Side-chain substitutions in a minibinder against a spore coat protein U/FanG domain

The starting design was a 66-residue minibinder that laid two helices across the strands and adjoining loops of its target, a spore coat protein U/FanG domain-containing protein from an unclassified Rhizobacter. All structures were computed, and every statement about binding is a prediction from the modelled interface, not a measurement.

Target sequence: MKNVLITALLGLGLAAHGGAFATDATQNFTVSINLTPACALGTVGGITFNYTGAQNTQATGSGGGFTLLCTTNLPYSFSLDNDNNNSSGTPTSRVYQDSATLLSYTLTTPAAGTGTGASQGLSLGATMTANQAGSCPSGTACDNTASTNRSRTLTVTY

Starting design: SEAIEVGPGDLDGMSRDELSDMQDKLLENLEELKAEYKAAGYKSEKLKRMIEDTKEKIRRVVRRLA

On the binder's first helix, Asp24, Leu27 and Glu28 gathered around target Pro91, Leu30 rested on Thr157, and Glu31 engaged Asn82 and Arg94. On the second, Lys55 also met Thr157, while Arg59, Val62 and Arg63 surrounded target Pro75. This was the first working design, the best so far, on which substitutions were made and against which they were judged.

The first trial combined Gln23Asn with Ala66Leu and left predicted binding about the same. On the first helix, Gln23 had only grazed target Ser77 and Ala112, whereas the shorter Asn23 hydrogen-bonded to Ser77, which binder Leu27 now also touched. At the C-terminus, Leu66 covered target Gly113 and Thr114, where alanine had just brushed the latter. These added contacts brought no clear benefit, and neither substitution was kept.

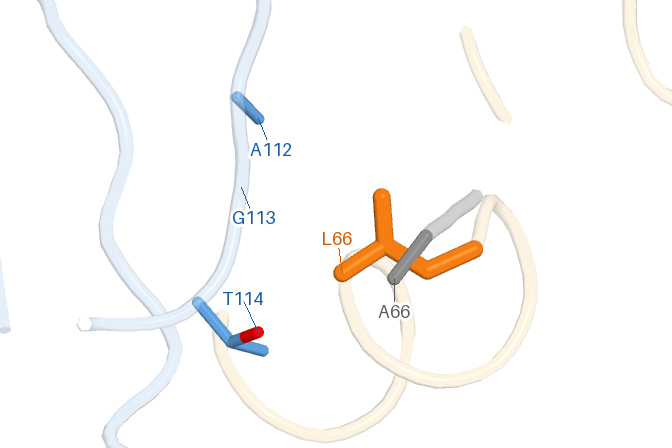
Ala66Leu beside target Ala112, Gly113 and Thr114, with the old side chain gray, the new one orange and target residues blue. Dashes in these pictures mark polar contacts in a single prediction; some don't hold up in repeat predictions, and the text doesn't count them.

With Gln23Leu and Lys55Arg, the modelled interaction became far weaker. No reliable bound arrangement emerged, so the new contacts could not be read. Lys55 had lain against target Thr157, and arginine's broad guanidinium group may have fitted poorly there despite preserving the charge, although this trial could not separate the two changes.

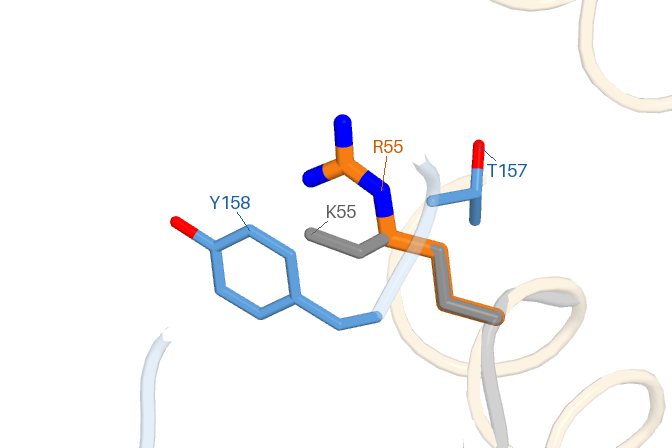
Lys55Arg near target Thr157 and Tyr158, with the variant laid onto the earlier design's pose.

Leu30Phe together with Glu31Arg was strongly disfavored by the calculation. Glu31 had formed a hydrogen bond with target Asn82 and a salt bridge with Arg94, so arginine would bring like charges together. Phenylalanine also added bulk where Leu30 had met Thr157. Either could explain why the binder found no dependable placement.

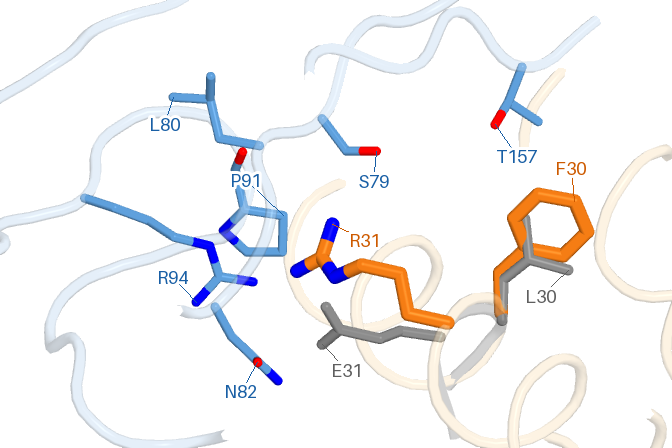
Leu30Phe and Glu31Arg overlaid on the earlier pose, near target Asn82, Arg94 and Thr157.

Lys55Tyr, tried alone, was predicted to bind far more weakly. The model no longer settled on a convincing complex. A rigid, neutral ring apparently could not replace the flexible, charged lysine against the strand bearing target Thr157, though whether shape or charge mattered more was unresolved.

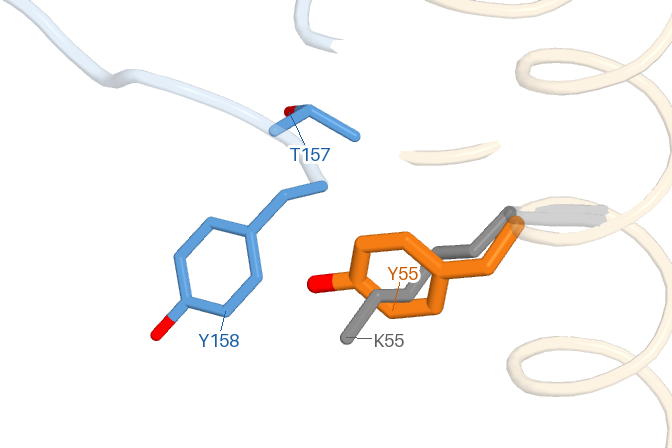
Lys55Tyr beside target Thr157 and Tyr158.

The fifth trial paired Asp24Asn with Lys55Trp, and the calculation heavily disfavored it. Asp24 had touched target Thr90 and Pro91 and hydrogen-bonded to Thr92, roles that the similarly sized asparagine could in principle fill. With no trustworthy complex to inspect, suspicion fell on the large tryptophan ring, given the result for tyrosine at that position.

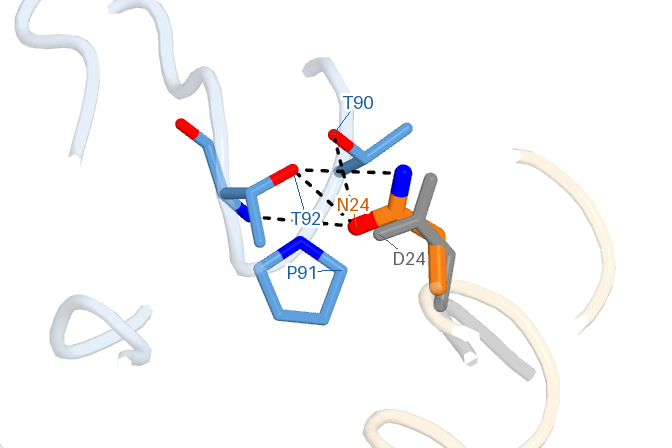
Asp24Asn beside target Thr90, Pro91 and Thr92.

Glu31Arg returned alongside Arg59Met, and the modelled interaction was much weaker. Arg59 had leaned on target Pro75 and donated a hydrogen bond to the backbone of Tyr158. Methionine could offer the nonpolar contact but not that bond. Because the salt bridge to target Arg94 was also removed, the uncertain docking could not be traced to either change alone.

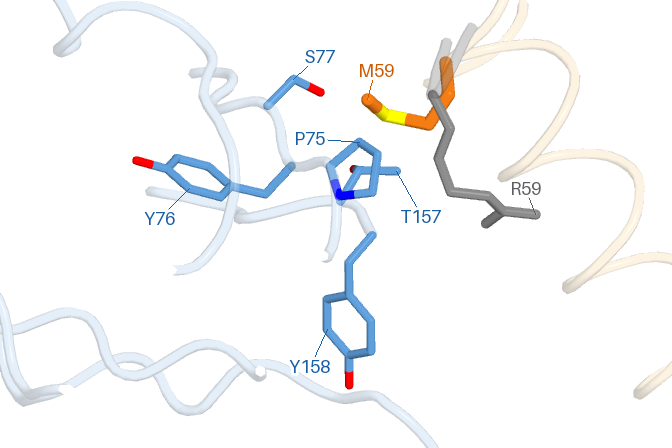
Arg59Met among target Pro75, Tyr76, Ser77, Thr157 and Tyr158.

The variant carrying Glu28Lys and Arg59Asn was predicted to bind much more weakly. Its position on the target was poorly defined. Lysine reversed the charge of a residue that had rested on target Pro91, while asparagine, although a hydrogen-bond donor, was probably too short to reach the Tyr158 backbone as arginine had.

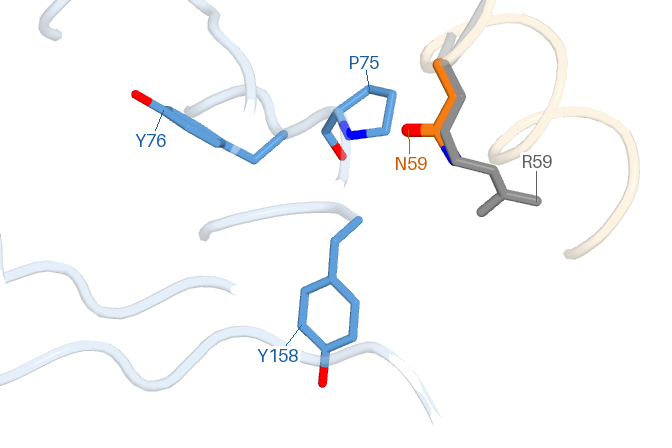
Arg59Asn superimposed on the earlier pose, near target Pro75, Tyr76 and Tyr158.

In the eighth trial, Gln23Val alone made the modelled interaction far weaker. Glutamine's slight contact with target Ser77 and Ala112 hardly explained why the binder could no longer be placed with confidence. Valine branches at its beta carbon, close to the backbone, and may have unsettled the first helix or crowded its approach to the target.

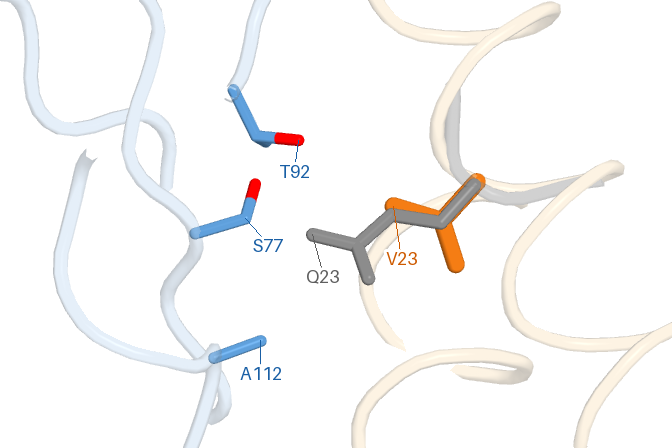
Gln23Val laid onto the earlier pose, near target Ser77, Thr92 and Ala112.

Asp24Glu with Leu27Met was neither clearly favored nor disfavored. The longer Glu24 still touched target Thr90 but gave up Pro91 and the hydrogen bond to Thr92. Met27 retained leucine's contact with Pro91 and extended to Ser77. A loss at one position may have offset a gain at the other, and the working design stayed unchanged.

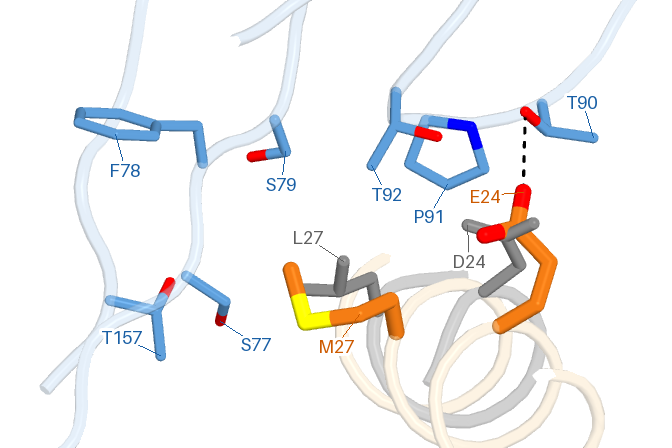
Asp24Glu and Leu27Met near target Ser77, Thr90, Pro91 and Thr92.

When Leu27Thr was combined with Arg59Tyr, predicted binding weakened sharply. Threonine offered less nonpolar surface to target Pro91 than leucine had, and tyrosine put a stiff ring where arginine had stretched past Pro75 to the Tyr158 backbone. Both helices were altered and no credible complex remained, leaving the cause ambiguous.

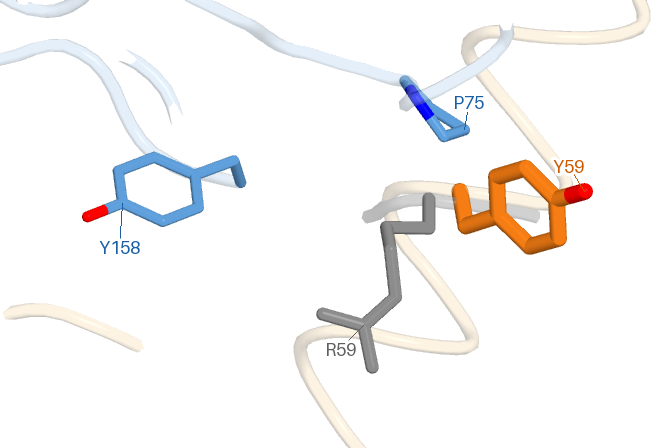
Arg59Tyr beside target Pro75 and Tyr158.

The calculation also strongly disfavored Arg59Leu with Arg63His. Both arginines had flanked target Pro75 and hydrogen-bonded to the target backbone, Arg59 at Tyr158 and Arg63 at Asn73. Leucine has no side-chain donor and histidine has less reach, so the second helix plausibly lost its polar anchors, though the resulting model was too uncertain to confirm this.

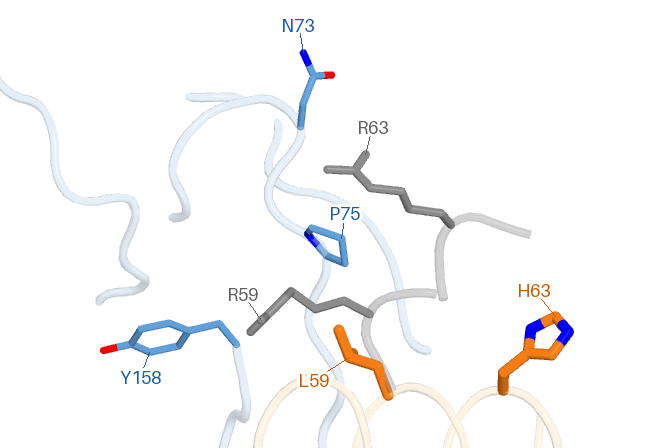
Arg59Leu and Arg63His near target Asn73, Pro75 and Tyr158.

The twelfth trial made only Leu27Val, and the variant was predicted to bind far more weakly. It had no well-defined bound position. Valine is hydrophobic like leucine, but shorter and less suited to a helix. Taken with the threonine and methionine variants, this suggested that contact with target Pro91 required a longer side chain without beta branching.

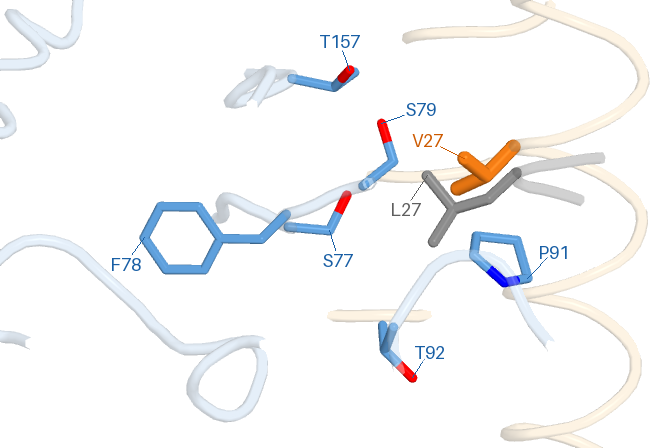
Leu27Val near target Ser77, Ser79, Pro91 and Thr157.

Gln23Leu was then paired with Ala66Gln, and the modelled interaction became stronger. Leu23, like glutamine before it, only skimmed target Ser77 and Ala112. Gln66 lay against Gly113 and Thr114, as leucine had in the first trial, and added a hydrogen bond to the Ala112 backbone. That bond or leucine's preference for helices may have helped, but neither substitution was isolated. Both entered the working design, and the tolerance of Leu23 pointed to Lys55Arg as the likelier problem in the second trial.

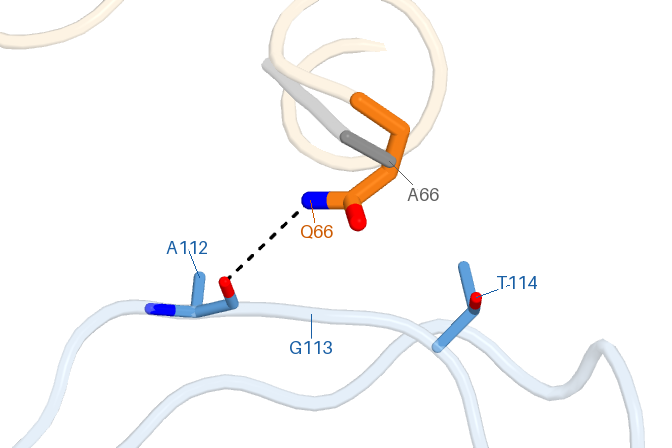
Ala66Gln beside target Ala112, Gly113 and Thr114.

On this new background, Leu30Asn with Lys55Leu was heavily disfavored by the calculation. Both original residues had pressed against target Thr157. Asparagine made one smaller and polar, while leucine shortened the other and removed its charge. Disturbing both partners of that threonine may explain why no reliable complex was found.

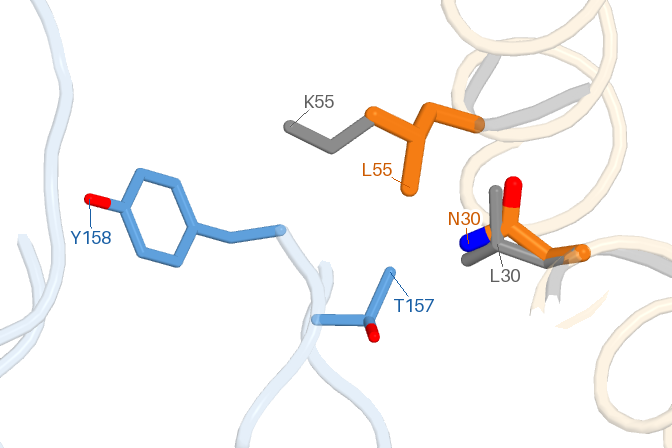
Leu30Asn and Lys55Leu overlaid on the earlier pose, near target Thr157 and Tyr158.

Ser20Arg and Glu28Met together gave a design predicted to bind more tightly. Neither serine nor arginine at position 20, on the first helix, made steady contact with the target. Met28 touched target Pro91 as glutamate had, but its nonpolar side chain was arguably a better match for the proline ring. The pair also made the binder more positive, so the source of the gain remained uncertain. Both were carried forward, although Gln66 lost its hydrogen bond to the target's Ala112 backbone.

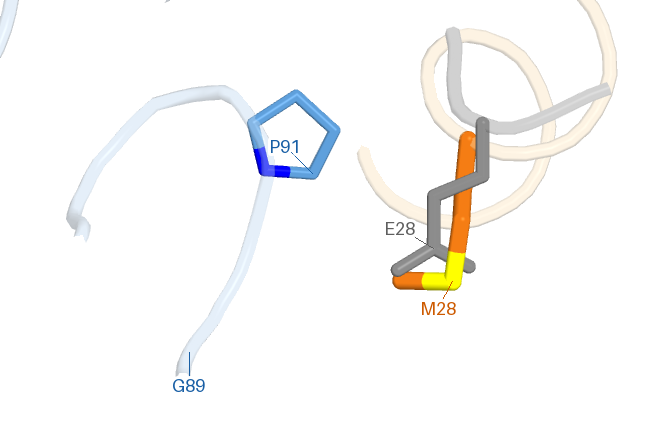
Glu28Met beside target Gly89 and Pro91.

Asp24Asn, now tried alone, strengthened the modelled interaction. In the working design, aspartate had touched target Thr90 and hydrogen-bonded to Thr92. Asparagine bonded to both threonines and to the Thr92 backbone, and fitted against Thr90, Pro91 and Thr92. Its amide both donates and accepts hydrogen bonds, which probably suited this hydroxyl-rich loop better than a carboxylate. It was retained, and the result further implicated tryptophan in the fifth trial.

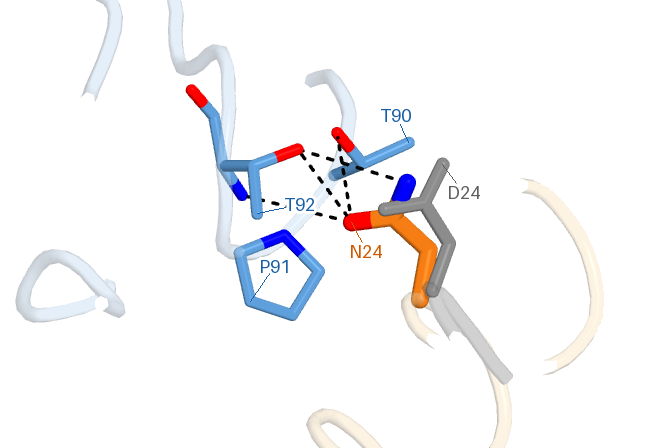
Asp24Asn against the target loop of Thr90, Pro91 and Thr92.

With Ile58Tyr, on the second helix, the binder was predicted to bind far more weakly. Isoleucine had only brushed target Ser77 and Thr157. Tyrosine hydrogen-bonded to the backbone at Pro75 and Thr157 and lay against Tyr76, Ser77, Thr157 and Tyr158. On the first helix, however, Asn24 lost its hydrogen bond to target Thr90, and Glu31 lost its bond to Asn82. The ring may have acted as a wedge, gaining local contact at the expense of the overall fit, and it was not kept.

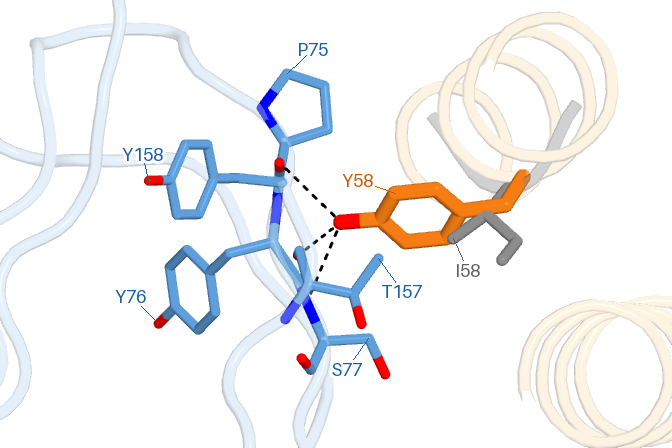
Ile58Tyr among target Pro75, Tyr76, Ser77, Thr157 and Tyr158.

The best design overall therefore carried Ser20Arg, Gln23Leu, Asp24Asn, Glu28Met and Ala66Gln. It was predicted to bind far more tightly than the starting design, and its interface was modelled with confidence.

Final design: SEAIEVGPGDLDGMSRDELRDMLNKLLMNLEELKAEYKAAGYKSEKLKRMIEDTKEKIRRVVRRLQ

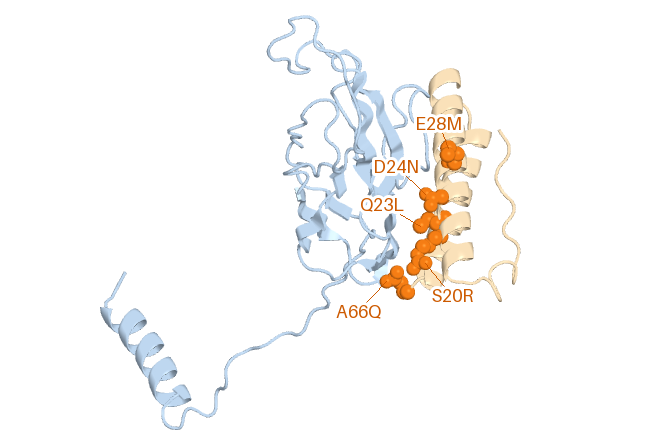
The whole final complex, with the target pale blue, the binder pale orange and side chains that differ from the start as orange spheres.

On the first helix, the predictions favor a small neutral amide at position 24 for the target's Thr90 to Thr92 loop, with leucine or possibly methionine at 27 against Pro91. Methionine at 28 suits the same proline, although it was tested only alongside Arg20. They also support keeping Leu30 against target Thr157 and an acidic residue at 31 for Asn82 and Arg94, on the evidence of paired substitutions.

On the second helix, they favor Lys55 against target Thr157 and a long hydrogen-bond donor, Arg59, between Pro75 and the Tyr158 backbone, though Arg59 was never changed alone. Binder Val62, which was never varied, and Arg63 complete the contact around Pro75, while the terminal Gln66 covers Gly113 and Thr114. The predictions argue against beta-branched residues at 23 and 27, aromatic rings at 55 and 58, and probably a positive charge facing target Arg94. Above all, they favor side chains that improve the local match while leaving both helices seated.